# A nanobody against an Aspergillus inhibitor I9 domain-containing protein

The target, from an inhibitor I9 domain-containing protein of Aspergillus subgen. Circumdati: MPVIVYVADREMFRDDDSIFHEILASHGIQKGDYEVELYATFPMLIFDELSDDVISELETIEVVQIERVD

The starting binder, a nanobody (VHH): EVQLLESGGGLVQPGGSLRLSCAASGRIGHILLMAWFRQAPGKERELVSEIAGRINTYYADSVKGRFTISRDNSKNTLYLQMNSLKPEDTAVYYCNADVLYRSDKESYWGQGTLVTVSS

Predicted structure:
């Protein structure tokens, strides 16, 4: 079940030490484990799957929007 | 597969307003982003504005503060509200959508709608 993660803050994504990347790293998710689309000025990350725990943590970040693809 | 149909173009005086619409139809899948491009006579096509998801928006510097992009997901329709129009905004405006269908990401374009800003 694919999951789309939108980050509406470019610096949140660019900063390797941001809370966004800290959450991903804490669950073993590294750069290269997801597809990044650069058409938008804000990154859009495409995951083949993403656990509910990771989704819940990412959603605490105000600039993060998550969509599940049915 | 996916068809994009623009509407709302026309002739308007400088300082006027227009609202463009782009209706998506067919086997849409999941829309990753939608965008408006424009092409003036003798110029290259340029990105005007795009929206990813519900809230991630981009505007070219030349239109910031005057144009507003929005999306109605229930109708699979993209809008561009254009205010304070200038002759320099004269162009054919094209709708673009990137969609995810199963594992495939594909890009689609509309046929365009003409906007003329002139006295």
């Amino acid at each position: 079940m694919p999951v789309i993660v939108y980050v509406a803050d470019r610096e949140m994504f660019r900063d390797d030490d941001s809370i966004f990347h800290e959450i991903l790293a804490s669950h073993g998710i590294q750069k290269g484990d997801y597809e990044v689309e650069l058409y938008a000025t804000f990154p859009m990350l495409i995951f083949d799957e993403l656990s509910d725990d990771v989704i819940s943590e990412l959603e605490t970040i105000e600039v993060v929007q998550i969509e599940r693809v049915d | 597969e996916v068809q994009l149909l623009e509407s709302g173009g026309g002739l308007v005086q400088p300082g006027g307003s227009l609202r463009l619409s782009c209706a998506a139809s067919g086997r849409i899948g999941h829309i990753l982003l939608m965008a408006w491009f424009r092409q003036a006579p003798g110029k290259e096509r340029e990105l005007v504005s795009e929206i990813a998801g519900r809230i991630n928006t981009y505007y070219a510097d030349s239109v910031k503060g005057r144009f507003t992009i929005s999306r109605d997901n229930s109708k699979n329709t993209l809008y561009l509200q254009m205010n304070s129009l200038k002759p320099e905004d004269t162009a054919v405006y094209y709708c673009n959508a990137d969609v995810l269908y199963r594992s495939d990401k594909e890009s689609y374009w509309g046929q365009g709608t003409l906007v003329t800003v002139s006295s």

The site on the target combined strands and loops. Its strands carried hydrophobic I4, Y6, M44 and I46, acidic E35, E37 and E67, and polar Q65, while its loops supplied P2, Y39, A40, T41, F42 and V69. Numbering runs sequentially along each chain and follows no antibody scheme.

Every structure and every shift in binding described here was computed, and none was checked by measurement. Each round changed the baseline, meaning the best design up to that point.

## Round 1: L32→E and A52→F

In CDR1, L32 lay against the target's I4 and M44, its backbone hydrogen-bonded to Y6. In CDR2, A52 rested on that same tyrosine. Once both changes were introduced, the predicted interaction weakened, and the baseline stayed. The variant could not be placed reliably. A charge on a hydrophobic patch or crowding by the new ring could have been responsible.

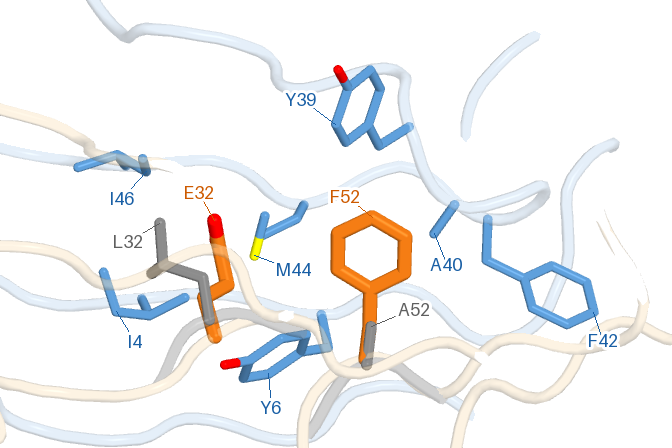
L32→E and A52→F laid onto the earlier pose near the target's I4, Y6 and M44, with old side chains gray, new ones orange and target residues blue. Each close-up shows one of several predicted models, with close polar atoms joined by dashes; the text goes by what most predictions agree on, which may be fewer bonds.

## Round 2: V99→I and S107→N

Neither of these CDR3 residues had steady contact with the target. For this variant, the interface was predicted to bind about as before, so neither change was kept. Its pose was uncertain, but a neutral result seemed reasonable for positions with little part in the interface.

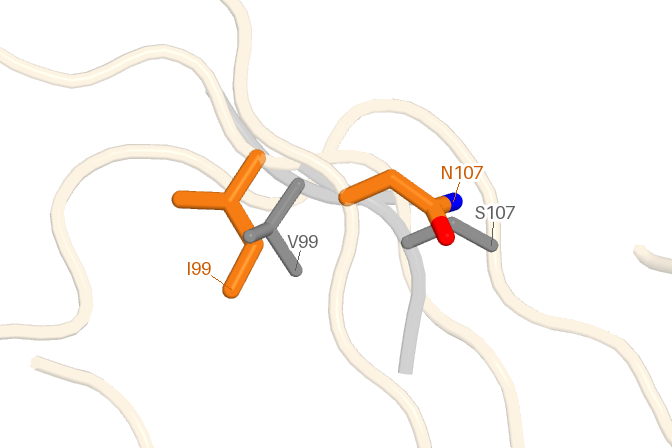
V99→I and S107→N, with no target residue close enough to draw.

## Round 3: I31→F and L33→V

In CDR1, I31 grazed the target's Y6, and L33 leaned on its Y39. With both changes in place, the binder roughly matched the baseline in predicted binding, and they were dropped. No dependable pose showed what the larger ring or shorter branch did.

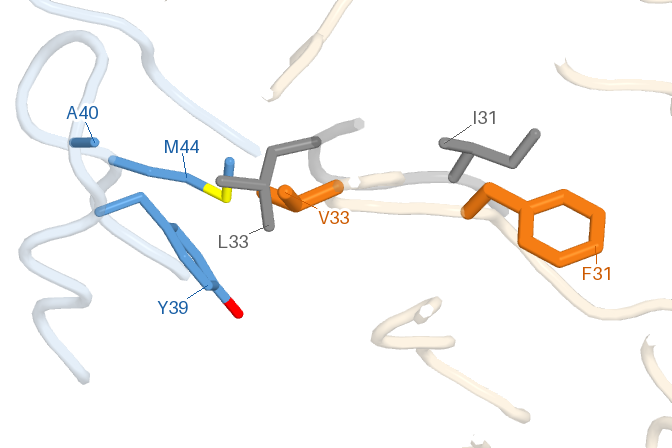
I31→F and L33→V beside the target's Y39, A40 and M44.

## Round 4: A52→K

The methyl group of the binder's A52 sat against the target's Y6. Once lysine was introduced, the modelled interaction weakened, and alanine stayed. The pose was again unresolved, though a long, charged side chain may have been hard to accommodate beside that aromatic ring.

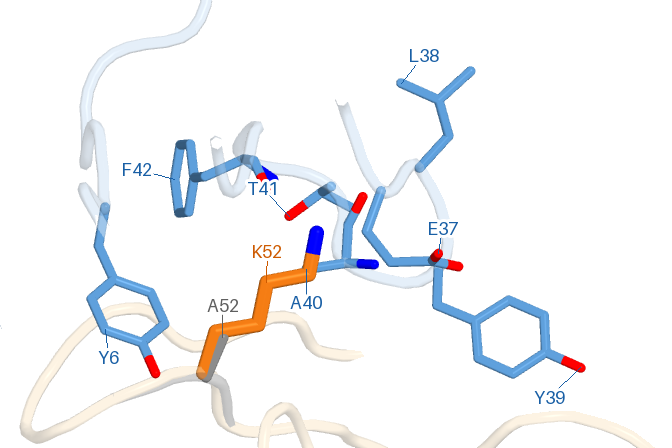
A52→K laid onto the earlier pose near the target's Y6, A40 and F42.

## Round 5: L32→F

The binder's L32 covered the target's I4 and M44 and made a backbone hydrogen bond to Y6. For the phenylalanine variant, predicted binding was about the same, and leucine remained. No reliable pose emerged, but extra hydrophobic bulk alone apparently offered no advantage.

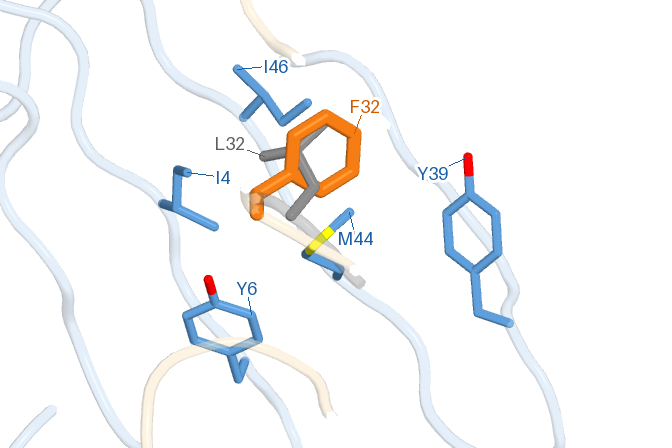
L32→F among the target's I4, Y6, M44 and I46.

## Round 6: L32→M and D98→L

L32 still met the target's I4, M44 and Y6. In CDR3, D98 touched the target's Y39 and lay near its like-charged E37. With both changes in place, the binder was predicted to outperform the baseline by a wide margin, and it became the new baseline.

M32 kept the old contacts and reached the target's I46, while L98 packed against E37 and Y39. The binder's H30 also gained contact with I4, and its N96 and S107 engaged Y39, N96 through a hydrogen bond. Relieved charge repulsion and methionine's flexible reach were both plausible causes, but the round could not separate them.

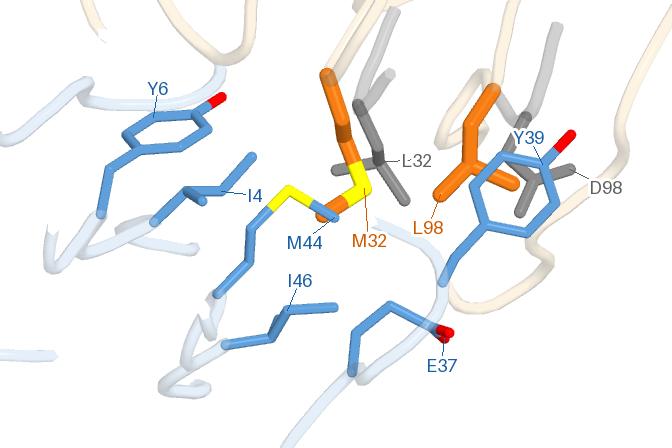
L32→M and D98→L with the target's I4, E37, Y39, M44 and I46.

## Round 7: L100→Y and K105→R

In CDR3, L100 only brushed the target's I4, I46 and V69. K105 formed salt bridges with the target's E35 and E37 and lay against E37 and I46. Once both changes were introduced, the predicted interaction strengthened, and both were carried forward.

Y100 settled onto the target's P2, I46 and V69, while R105 kept lysine's partners. The contacts suggested that the broad ring covered this hydrophobic patch more fully, although arginine may also have contributed.

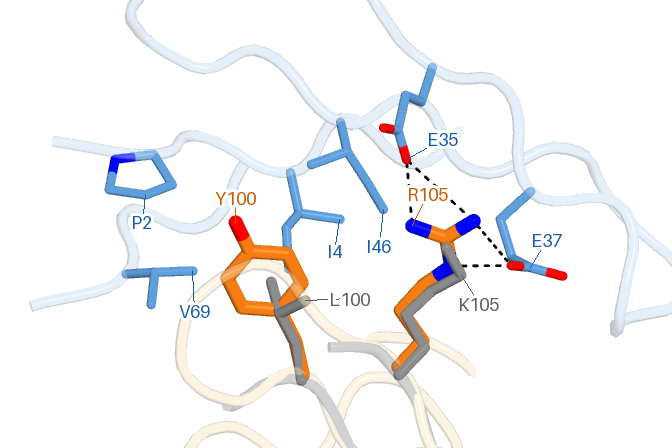
L100→Y and K105→R with the target's P2, E35, E37, I46 and V69.

## Round 8: M32→L and Y100→L

The binder's M32 spanned the target's I4, M44 and I46, and Y100 covered its P2, I46 and V69. For this double-leucine variant, the interface was predicted to bind worse, and the baseline stood.

L32 no longer reached the target's I46, L100 merely skimmed I4 and V69, and the binder's H30 lost I4. Leucine was hydrophobic but probably lacked the reach needed at one or both positions.

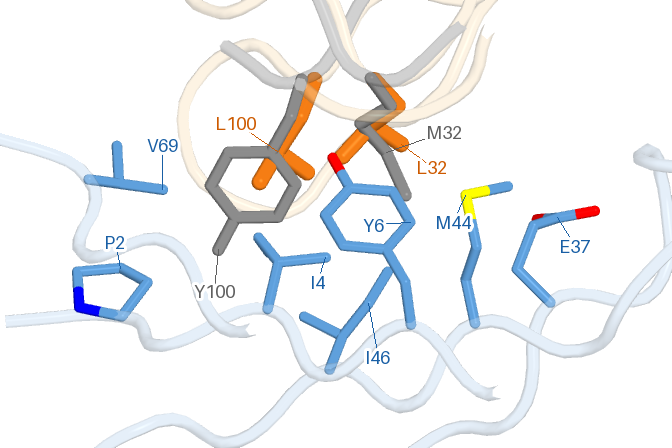
M32→L and Y100→L near the target's P2, I4, M44, I46 and V69.

## Round 9: A52→I and N56→W

In CDR2, A52 touched the target's Y6, and N56 now touched its A8. With both changes in place, the binder about matched the baseline in predicted binding, so neither was retained.

I52 added the target's A40, F42 and M44, W56 spread over Y6, A8, V63 and Q65, and the binder's Y100 picked up I4. However, M32 lost its backbone hydrogen bond to the target's Y6, and E50 lost its packing on T41. The gains and losses may have cancelled.

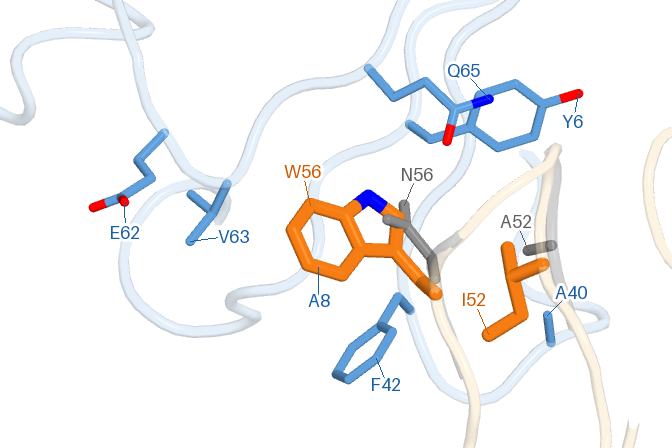
A52→I and N56→W with the target's Y6, A8, F42, V63 and Q65.

## Round 10: H30→N and Y100→M

In CDR1, H30 lay against the target's I4, E67 and V69 and hydrogen-bonded to E67. Y100 covered the target's P2, I46 and V69. Once both changes were introduced, the computed interaction weakened, and they were discarded.

N30 held only the target's V69, and M100 touched I4 and I46 but left P2 and V69. Losing either ring's coverage, or the hydrogen bond, could have explained the decline.

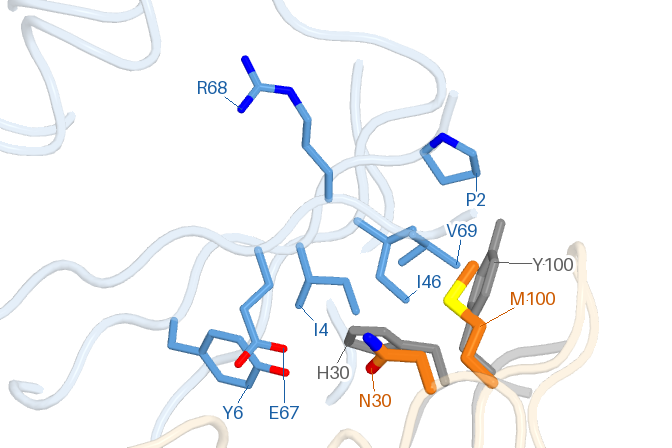
H30→N and Y100→M near the target's P2, I4, I46, E67 and V69.

## Round 11: A52→G and I55→V

In CDR2, A52 rested on the target's Y6, while I55 scarcely met its Q65. For this variant, the interface was expected to bind much as before, and the baseline was unchanged.

G52 made only glancing contacts, but V55 formed a backbone hydrogen bond to the target's Q65, and the binder's L33 and E50 reached F42. These gains may have offset the missing methyl group.

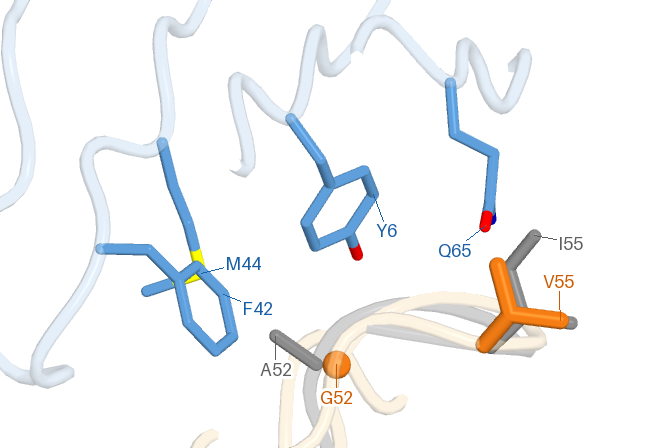
A52→G and I55→V beside the target's Y6, F42 and Q65.

## Round 12: T57→M and L98→I

T57 in CDR2 lightly touched the target's F42, and L98 sat against its E37 and Y39. With both changes in place, the binder was predicted to underperform the baseline, which was kept.

M57 remained peripheral, while I98 held the target's Y39 but lost E37. The binder's S107 also left Y39, although L33 gained M44. Isoleucine branches closer to the backbone and may have fitted less well, but its effect was not isolated.

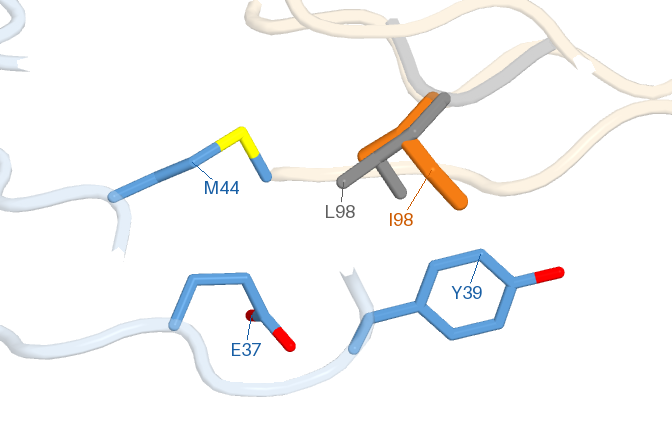
L98→I with the target's E37, Y39 and M44.

## Round 13: M32→I and R105→K

The binder's M32 contacted the target's I4, M44 and I46, and R105 paired with its E35 and E37. Once both changes were introduced, the predicted interaction weakened sharply, and neither was kept.

K105 preserved the salt bridges and packing. I32 lost the target's I46, and the binder's H30 lost I4, as in round 8. This pointed toward methionine's reach, though the contacts did not fully explain so large a drop, and lysine may have shared the cost.

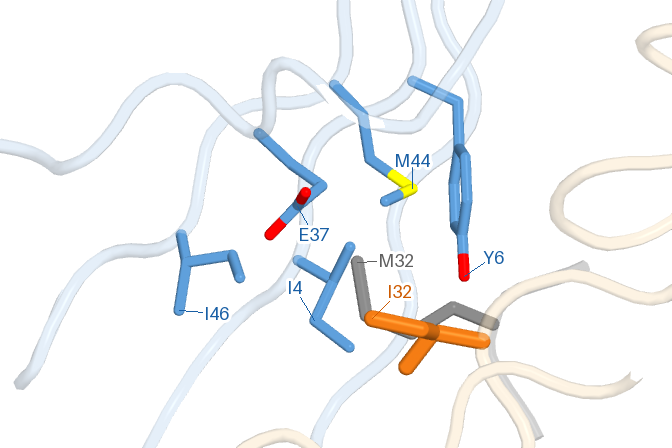
M32→I among the target's I4, Y6, M44 and I46.

## Round 14: L98→Q

The binder's L98 was packed against the target's E37 and Y39. For the glutamine variant, the interface was predicted to bind far worse, so leucine stayed.

Q98 touched only Y39, and the binder's H30, M32 and S107 lost the target's I4, I46 and Y39, respectively. This single change suggested that being uncharged was not enough at position 98. Leucine's nonpolar shape probably helped seat the surrounding interface.

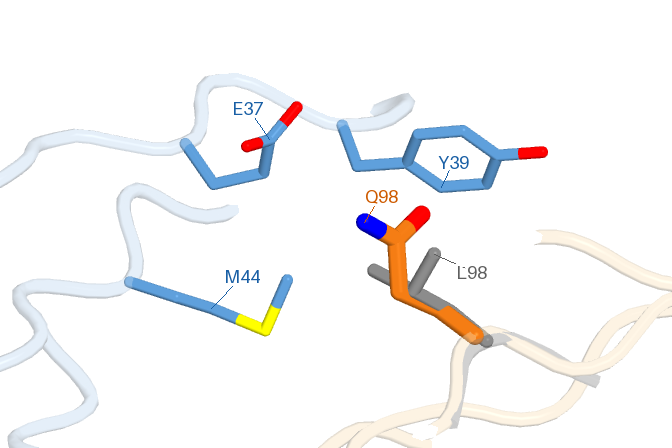
L98→Q beside the target's E37, Y39 and M44.

## Round 15: N96→L and R105→E

In CDR3, N96 hydrogen-bonded to the target's Y39, and R105 formed salt bridges with its E35 and E37. With both changes in place, the binder fell short of the baseline in predicted binding and was set aside.

L96 had no steady contact, E105 faced the target's glutamates with a like charge, and the binder's L33 and L98 lost Y39. Repulsion was a likely cause, possibly compounded by the missing hydrogen bond.

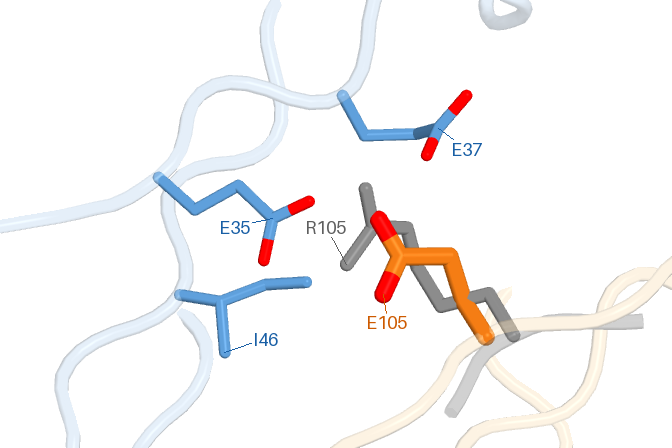
R105→E near the target's E35, E37 and I46.

## Round 16: I55→R

I55 in CDR2 made only faint contact with the target's Q65. Once arginine was introduced, the modelled interaction strengthened, and this design became the baseline.

R55 packed against Q65, and the backbones of both R55 and the binder's A52 hydrogen-bonded to it. Valine at 55 had also made a backbone bond, in a pair with no net gain, so arginine's long side chain may have supplied the difference. Its charge may also have suited this acidic target.

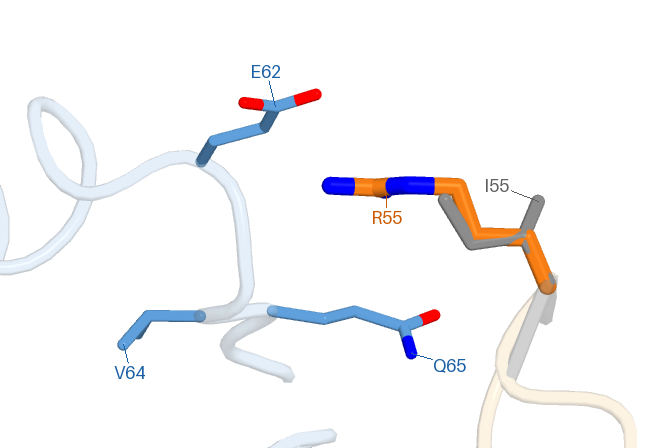
I55→R with the target's E62, V64 and Q65.

## Round 17: L33→F and S107→V

L33 in CDR1 now touched the target's Y39 and A40, and S107 in CDR3 touched Y39. For this variant, the interface was predicted to bind better, and both changes were carried forward.

F33 extended to the target's M44, V107 stayed against Y39, and the binder's R54 gained a hydrogen bond to the backbone of I66. Fuller nonpolar packing around Y39 was a likely reason, though neither change was tested alone.

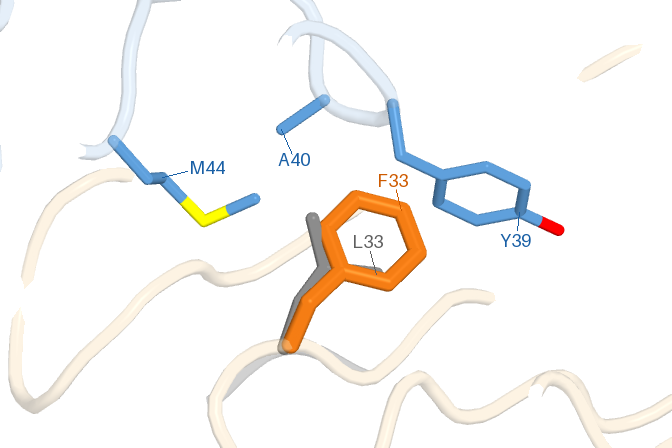
L33→F against the target's Y39, A40 and M44.

## Round 18: Y58→F and Y100→R

Y58 in CDR2 leaned on the target's T41, and Y100 covered its P2, I46 and V69. With both changes in place, the binder trailed the baseline in predicted binding, and both tyrosines were kept.

F58 still met T41, but R100 retained only P2. The binder's R55 gained a hydrogen bond to the backbone of the target's E62, which apparently did not compensate. A charged side chain probably suited the hydrophobic patch poorly.

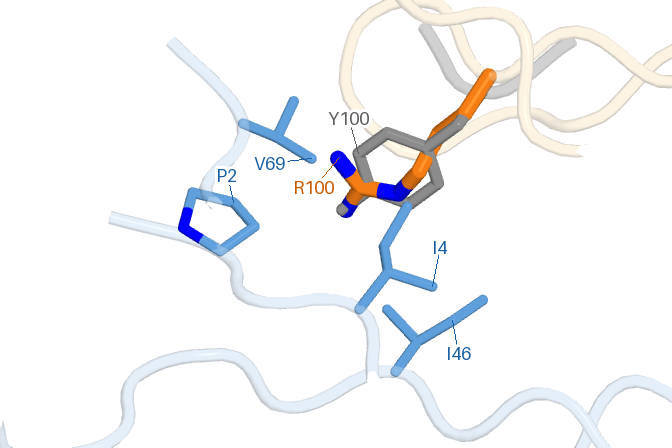
Y100→R near the target's P2, I4, I46 and V69.

## Round 19: R54→Y and Y100→H

R54 in CDR2 packed against the target's Q65, made a backbone hydrogen bond to it and also bonded to the backbone of I66. Y100 lay over the target's P2, I46 and V69. Once both changes were introduced, the predicted interaction weakened, and the baseline held.

Y54 kept Q65 and touched the target's E67 but lost the bond to I66. H100 only grazed I46 and V69. Either loss could have mattered, and the smaller, more polar ring seemed a poor substitute for tyrosine.

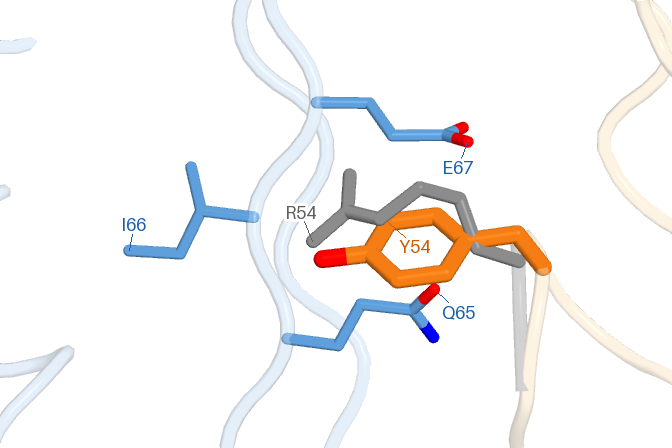
R54→Y beside the target's Q65, I66 and E67.

## The final design

The best design overall came from round 17 and carried L32→M, L33→F, I55→R, D98→L, L100→Y, K105→R and S107→V. It was predicted to bind far better than the start, with a confidently modelled interface.

Its sequence: EVQLLESGGGLVQPGGSLRLSCAASGRIGHIMFMAWFRQAPGKERELVSEIAGRRNTYYADSVKGRFTISRDNSKNTLYLQMNSLKPEDTAVYYCNALVYYRSDREVYWGQGTLVTVSS

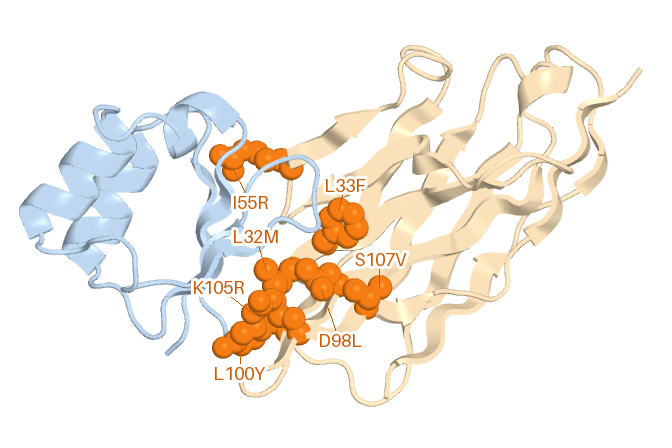
The whole final complex, with the target pale blue, the binder pale orange and the side chains that differ from the start as orange spheres.

## What this target wanted from a binder

The predictions favored well-shaped hydrophobic side chains at the core of the interface. The clearest case was the binder's L98, against the target's E37 and Y39, with F33, V107 and the hydrogen-bonding N96 also gathered around Y39. Flexible M32 spanned the target's I4, M44 and I46, and broad Y100 covered its P2, I46 and V69. Most of these preferences came from paired changes and remained inferences.

Around that core, the predictions favored complementary polar groups. The binder's R105 paired with the target's E35 and E37, H30 hydrogen-bonded to E67, and R54 and R55 held the strand from V64 to I66. The binder's E50 and Y58 met the target's T41 in the final model. Alanine sufficed at position 52, where designs with glycine or isoleucine brought no gain.

The predictions argued against acidic side chains at binder positions 98 and 105, glutamine at 98 and lysine at 52. They also disfavored designs that traded M32 for a branched residue or Y100 for one that covered less of its patch. Extra bulk was no guarantee of better predicted binding, particularly when it came at the expense of existing contacts.